# Substitutions in a nanobody against a Blastopirellula marina HTH protein

The target was the HTH cro/C1-type domain-containing protein from Blastopirellula marina.

Target sequence: MRVRGEFLRLLREQQGWTQDQLADHAGYSDRLIRKAEAGGALHPDTIEVLADALSTETAPIFPEDLVTSPAAAVRSFVEAYRKKERQLVANFHTHLDDNVECFVAGDPEQIPFAGIWKTVDGFDSFWGSFFQLFSRPSKELYTPTVVTDGLTCIAIGQEQVELKDANQMTQSWVTIMFKFERGKIVKIDDFFDTAATAQIIREMRAKRQTPKSPET

Starting nanobody sequence: QVQLQESGGGLVQAGGSLRLTCALSERSSDIFELGWFRQPPGKEREFVASLWVSNGVGHYTDSVKGRFTISRDNAENTLYLQMNSLKTEDTAVYYCAAALIDSSGGKLTFDYWGQGTQVTVSS

This is the structural model for those sequences.
């Protein structure tokens, strides 16, 4: 299995260890540690020993953390969102912890899909709520930059959404933060222009609260 | 096609309470919003309250805030309007309504209506 060599190096350096010191602590050669930090392939048992050696009481490290690319998972999310839209979770759910928590920014009194969505089913339901209201008029616009820092990965990009049946659009920066544990996404935080979104929803709601006259 | 049936109306003295019920004929994942409207004698139908199905958040016209509560029972497929501290100006025919979105992303308007239930508040 190929290891995340730069992450392994970061963890070693956070311990204040040289490669020789990690090698001694784990019971391996410093040649093996250099191979690992270069992104080499290691036996699963070796990865388990390294994860244990790099774990602390306050910051446990699991074998899956050393081999699962957060950026690869987030790029899979981006592809699923762009191609599948409402159906994105069907092929993406394998990246999610069963108890994943998704926070969607905004005031739930102003934005019906804002708030906390729990579990894979909750995350799927959020996308149902979102695509019930909005379409994506510019299918090729959302091409976010993906940035990884350890077990956190962020997708940052512009997206344009249009309120269905209203010809009202908004475009803003969208920032989605993904937190990983044991190679799975455990938390998602979704931030966007909540003021603009609330505004166009409020205008839609005002029109709907004026009832049509009955037909004669 | 969803059908709606109101019940629970009647005669009540000012300061009293009533609970209106709206039974929906079928489960529908296309329902975005459920609402209550009323038509006072000699007036046009007016908005009372509505609720977003996704999060259960209620919205109220100013004259009923703090007195009326909209809620939903997903298991029994029913919408409620709890009306407390009733006033004579609350006298009206009350209608439940649904706003649906079809699979092609159609309109977000209240197009489905019940037949209404009379609420009369006496002084």

All structures and outcomes described here were predicted by computation, not measured.

## Mutant 1: G105→R

Compared with the starting design, the first incumbent, the binder carrying G105→R showed essentially no change in predicted affinity. Neither glycine nor arginine kept a steady contact with the target from this CDR3 position, so the added charge apparently had little to act on. Glycine stayed.

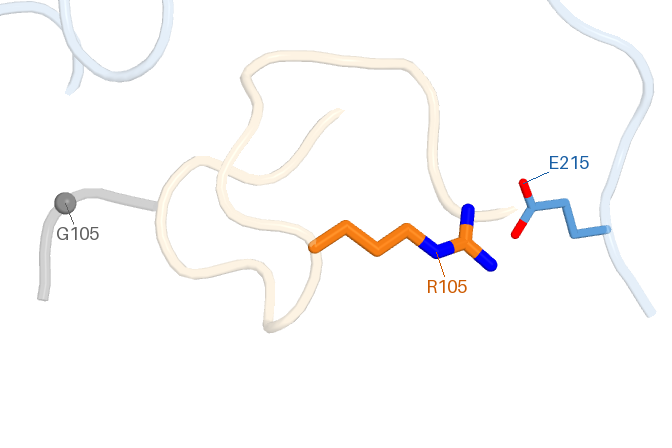
G105→R near target E215, with the old residue in gray, the new side chain in orange and the target residue in blue. Only one of the repeated predictions is pictured each time, with dashes for its possible hydrogen bonds; the text follows the consensus of the predictions, so the two can differ.

## Mutant 2: I31→Y, F32→P and W52→L

All told, the I31→Y, F32→P and W52→L variant was predicted to bind far more weakly. In the incumbent, CDR1's I31 only grazed target Q132, but F32 rested against target P112, L133, M204 and R208. CDR2's W52 covered target E109 through P112, plus I201 and R205. Removing both aromatic rings plausibly cost much buried surface, although the mutant could not be placed reliably and no single substitution can be blamed.

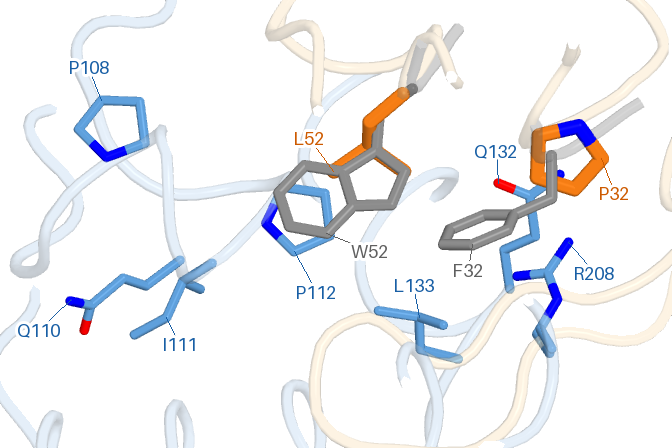
W52→L and F32→P on the earlier pose, with target residues including I111, P112, L133 and R208.

## Mutant 3: L108→G

With the incumbent as the baseline, L108→G raised predicted affinity. This CDR3 leucine had leaned on target M204 while its backbone hydrogen-bonded to target R208. Glycine gave up the packing but bonded through its backbone to both D165 and R208 of the target, and the backbones of binder L100 and T109 also reached R208. Removing the side chain may have let the loop settle closer. G108 was carried forward.

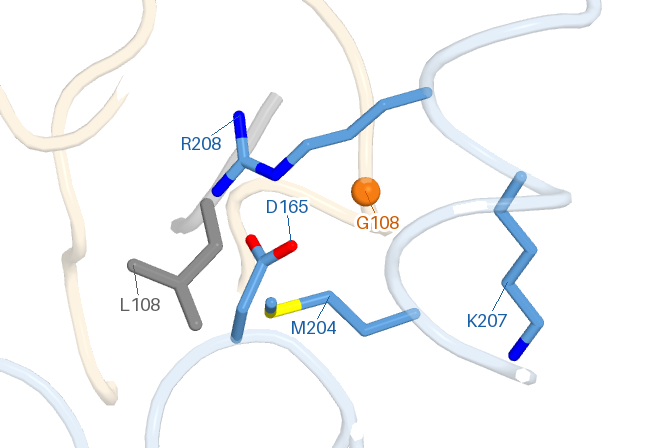
L108→G beside target D165, M204, K207 and R208.

## Mutant 4: G105→N, G108→M and T109→S

Together, G105→N, G108→M and T109→S were predicted to disfavor complex formation. Binder N105 found no lasting partner, while M108 packed against target L133, K164, D165 and M204. The backbone bonds from binder positions 100 and 109 to target R208 disappeared. Extra packing apparently did not repay the disturbance to the loop, and the set was dropped.

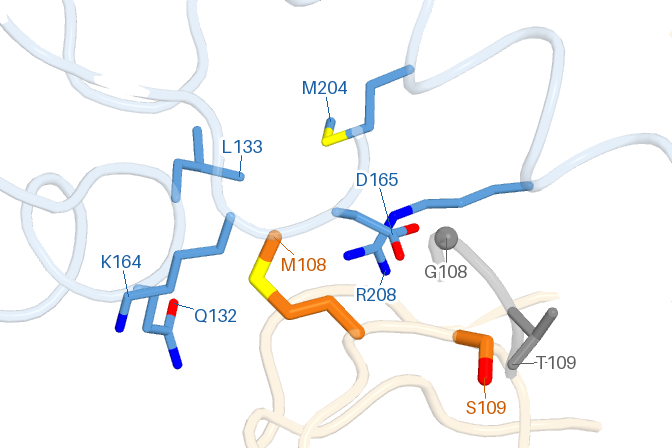
G108→M and T109→S, with target residues including L133, D165, M204 and R208.

## Mutant 5: S103→D

Relative to the incumbent, the binder carrying S103→D gained predicted affinity. The CDR3 serine had packed against target K164, whereas aspartate only brushed it. Elsewhere, binder D30 gained a backbone bond to target Q132, but binder L100 and I101 lost contacts. A negative charge near the lysine may have helped, though the contacts do not clearly explain the gain. This mutant became the incumbent.

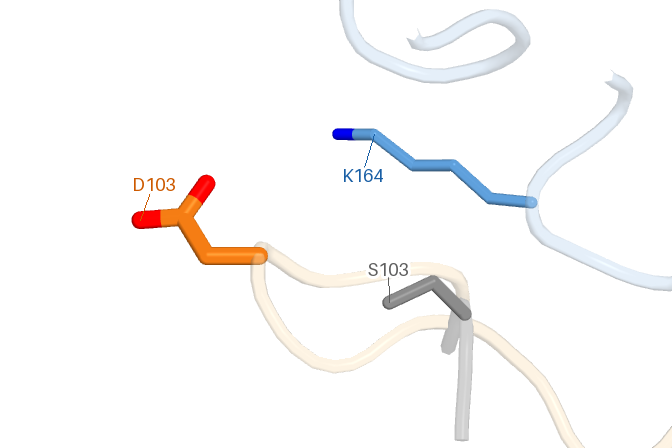
S103→D beside target K164.

## Mutant 6: K107→A

Overall, the K107→A variant was predicted to bind far more weakly. The backbone of this CDR3 lysine had hydrogen-bonded to target D165, which alanine scarcely reached. Alanine has the same backbone groups, so any effect on that bond was probably indirect, through loop shape or lost attraction to the aspartate.

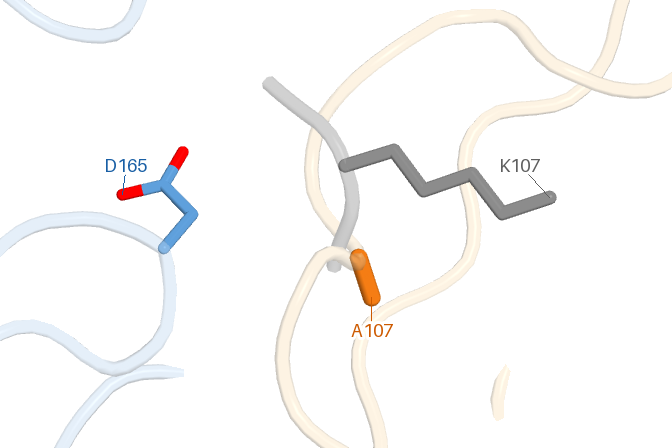
K107→A beside target D165.

## Mutant 7: I101→L, K107→A and T109→E

Against the incumbent, I101→L, K107→A and T109→E sharply lowered predicted affinity. Binder residue 101 traded target Q132 and K164 for L133, and the new glutamate formed a salt bridge with target K212. Binder A107 lay against target D165 without the backbone bond. Since K107→A alone had been so costly, it may explain the loss, which the new salt bridge did not rescue.

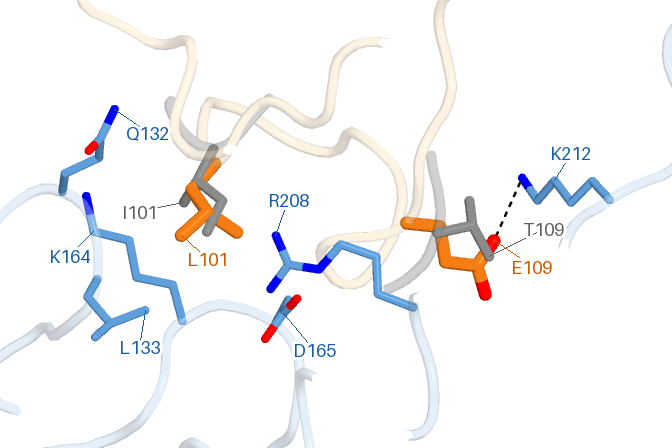
I101→L and T109→E, with target residues including Q132, L133, D165 and K212.

## Mutant 8: F32→S

F32→S was expected to strongly disfavor complex formation. The phenyl ring had nestled among target P112, Q132, L133 and M204, a mostly nonpolar patch. Serine instead hydrogen-bonded to target R208, and binder W52 lost its packing against target E109 and Q110. A small polar group was probably a poor exchange for a buried ring.

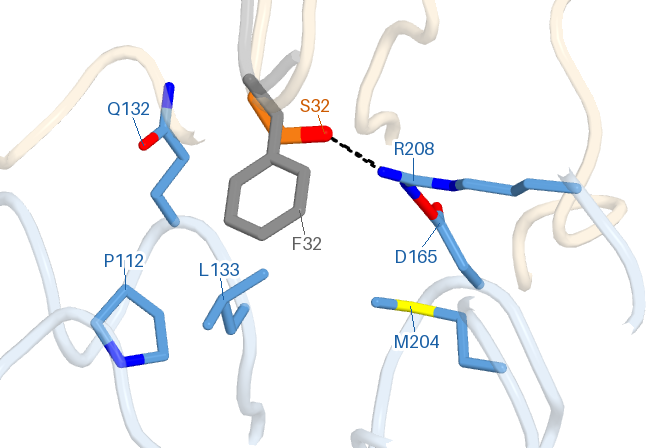
F32→S, with target residues including P112, L133, M204 and R208.

## Mutant 9: E33→D

In comparison to the incumbent, the binder carrying E33→D lost predicted affinity. Both acids formed a salt bridge from CDR1 to target R208, but aspartate is one carbon shorter. Keeping that bridge may have forced adjustments nearby, since binder K107 lost its backbone bond to target D165.

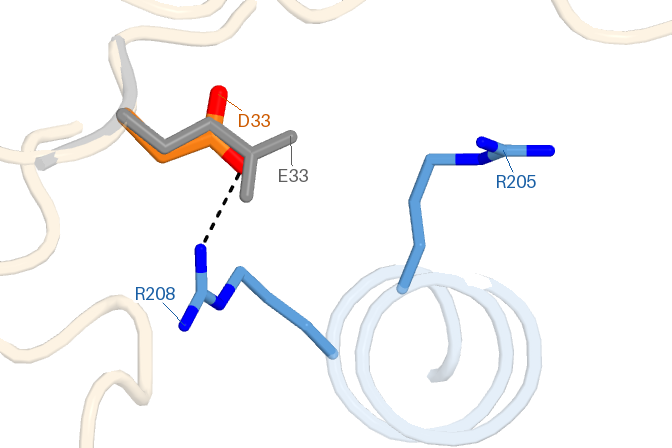
E33→D beside target R205 and R208.

## Mutant 10: G108→L

On balance, the G108→L variant was predicted to bind more weakly. The restored leucine kept the backbone bond to target D165, added one to R208, and packed against target D165, A166 and M204. These richer contacts do not explain the loss, but the result agreed with the earlier preference for glycine.

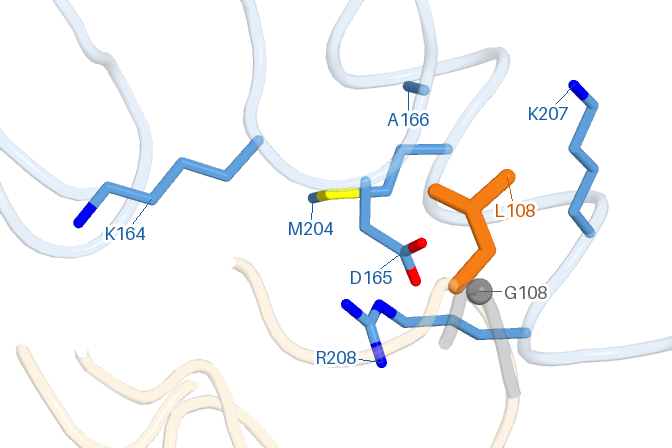
G108→L, with target residues including D165, A166, M204 and R208.

## Mutant 11: N55→H

Taking the incumbent as the baseline, N55→H greatly lowered predicted affinity. This CDR2 asparagine had hydrogen-bonded to the backbone of target P108 and P112 while resting against P112. Such bonds demand precise geometry, which the bulkier histidine may not have matched. The mutant yielded no trustworthy pose in which to check this.

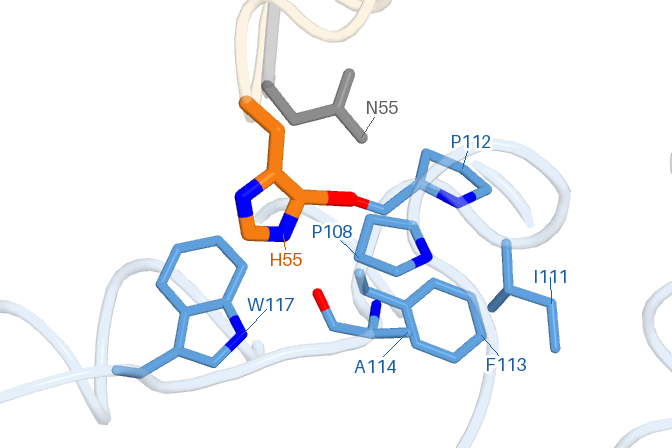
N55→H, with target residues including P108, P112 and W117.

## Mutant 12: F32→M

F32→M was predicted to weigh heavily against complex formation. Methionine still touched target Q132 and L133 but no longer P112 or M204, and binder S29 and D30 lost their backbone bonds to Q132. Taken with the serine result, this suggested that the patch needed the ring's broad shape as well as nonpolar character.

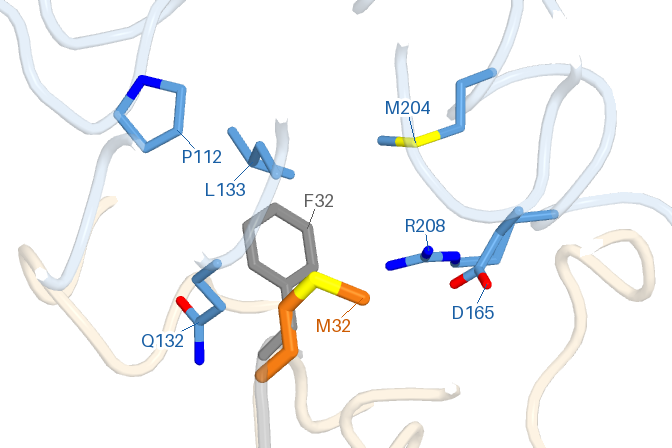
F32→M, with target residues including P112, Q132, L133 and M204.

## Mutant 13: N55→S, L100→T and G108→F

Next to the incumbent, the binder carrying N55→S, L100→T and G108→F showed a large loss of predicted affinity. Binder L100 had only skimmed target R208, whereas N55 and G108 had made hydrogen bonds and already proved sensitive to change. Those positions were the likelier culprits, but no dependable pose emerged and the effects could not be separated.

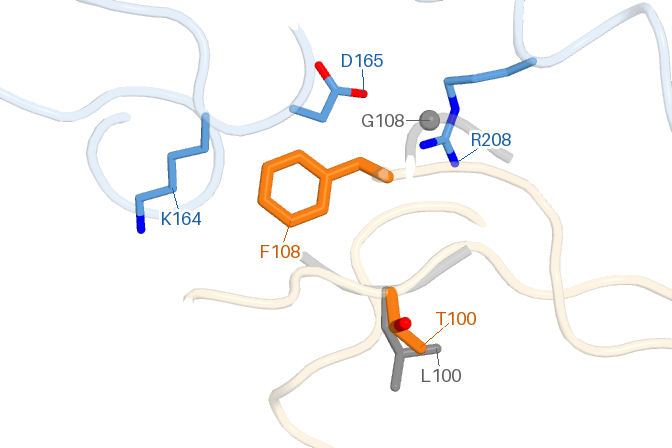
G108→F and L100→T beside target K164, D165 and R208.

## Mutant 14: D103→I

All told, the D103→I variant was computed to bind more weakly. Isoleucine lost aspartate's light touch on target K164, consistent with a charge being useful here in this pose. The loop's contacts also changed: binder D102 formed a salt bridge with K164, and G106 replaced K107 in bonding to target D165. Neither evidently made up the difference.

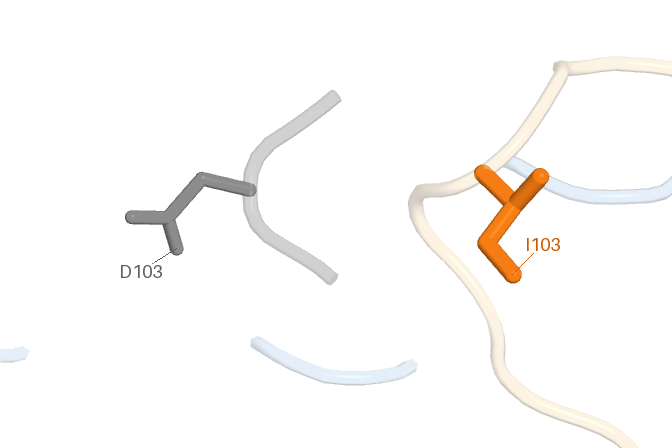
D103→I, with no target residue close enough to be drawn.

## Mutant 15: G106→R

From the incumbent's baseline, G106→R lowered predicted affinity. Neither residue made more than glancing contact with the target, yet neighboring binder K107 and G108 both lost their backbone bonds to target D165. Glycine may have allowed a turn that positioned them.

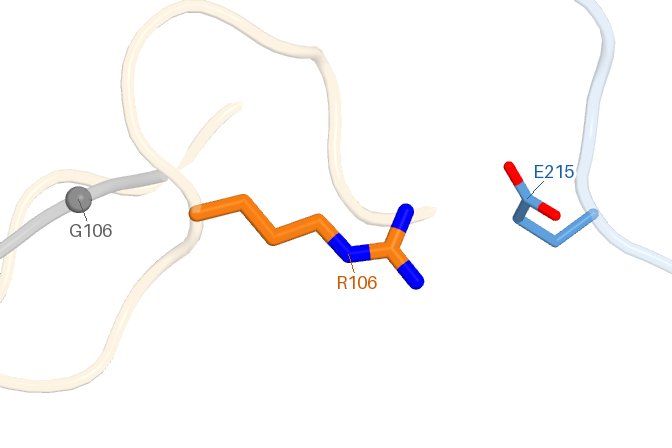
G106→R near target E215.

## Mutant 16: A99→I, D103→S and K107→A

Jointly, A99→I, D103→S and K107→A were predicted to favor complex formation. The pose shifted. Binder A99 had grazed target R208, but I99 packed against target Q132. Binder S103 hydrogen-bonded to Q132 and, through its backbone, to target K164. Binder residue 107 left target D165 to lie against L133, L163 and K164, bonding backbone to backbone with K164. Binder F32 exchanged target M204 for S129, and binder S54 reached target W117.

K107→A had hurt alone, and D103→S undid an earlier gain, so the benefit probably depended on the combination and its new pose. All three were carried forward.

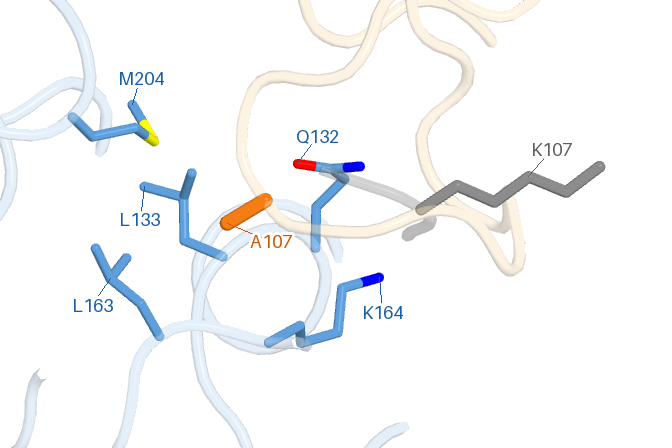
K107→A beside target Q132, L133, L163, K164 and M204.

## Mutant 17: F32→R, I99→M and D102→N

Compared with the new incumbent, the binder carrying F32→R, I99→M and D102→N showed a steep loss of predicted affinity. The set replaced the ring beside target P112 and L133 with a charge, altered the side chain against target Q132, and neutralized the acid paired with target R86. Any of these could have contributed, and the complex could not be modelled with confidence.

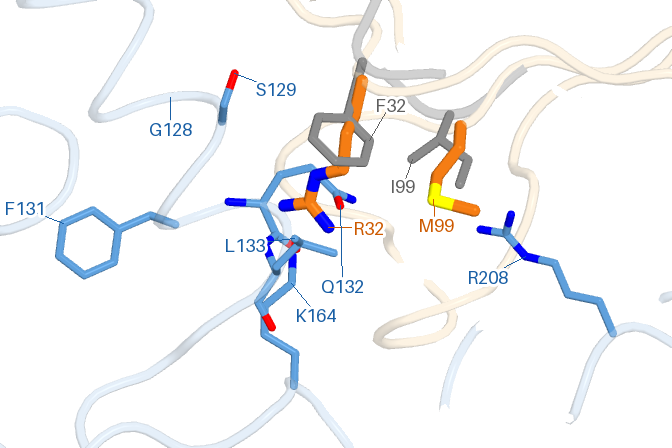
F32→R and I99→M on the earlier pose, with target residues including S129, Q132 and L133.

## The final design

The best design was mutant 16, predicted to bind far better than the start, with a confidently modelled interface. Its net substitutions were A99→I, K107→A and L108→G.

Final sequence: QVQLQESGGGLVQAGGSLRLTCALSERSSDIFELGWFRQPPGKEREFVASLWVSNGVGHYTDSVKGRFTISRDNAENTLYLQMNSLKTEDTAVYYCAAILIDSSGGAGTFDYWGQGTQVTVSS

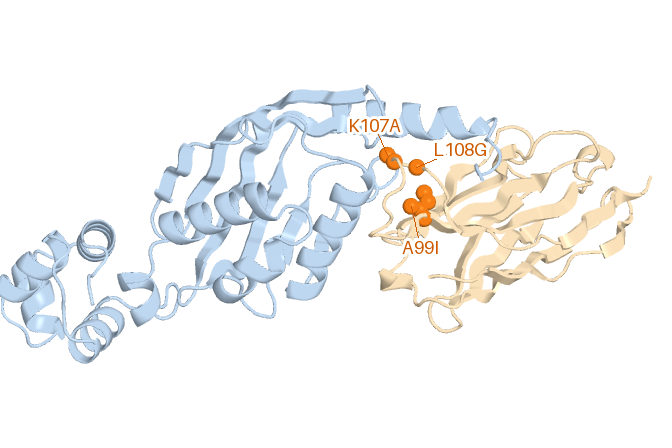
The final complex, with the target pale blue, the binder pale orange and side chains that differ from the start as orange spheres.

## What the predictions favor

The predictions favor aromatic side chains around target P112. Binder F32 outperformed both serine and methionine, while W52 made broad contacts but was never changed alone. They also favor asparagine at binder position 55, facing the target backbone at P108, and glutamate over aspartate at 33, paired with target R208.

In CDR3, they favor glycine at 106 and 108, in the stretch running past target K164 and D165. Binder I99, S103 and A107 are supported as a set, engaging target Q132, L133, L163 and K164.

The predictions argue against removing the ring at binder position 32, adding bulk at 55, 106 or 108, or introducing A107 alone. Extra packing or a new salt bridge was no guarantee of better predicted binding.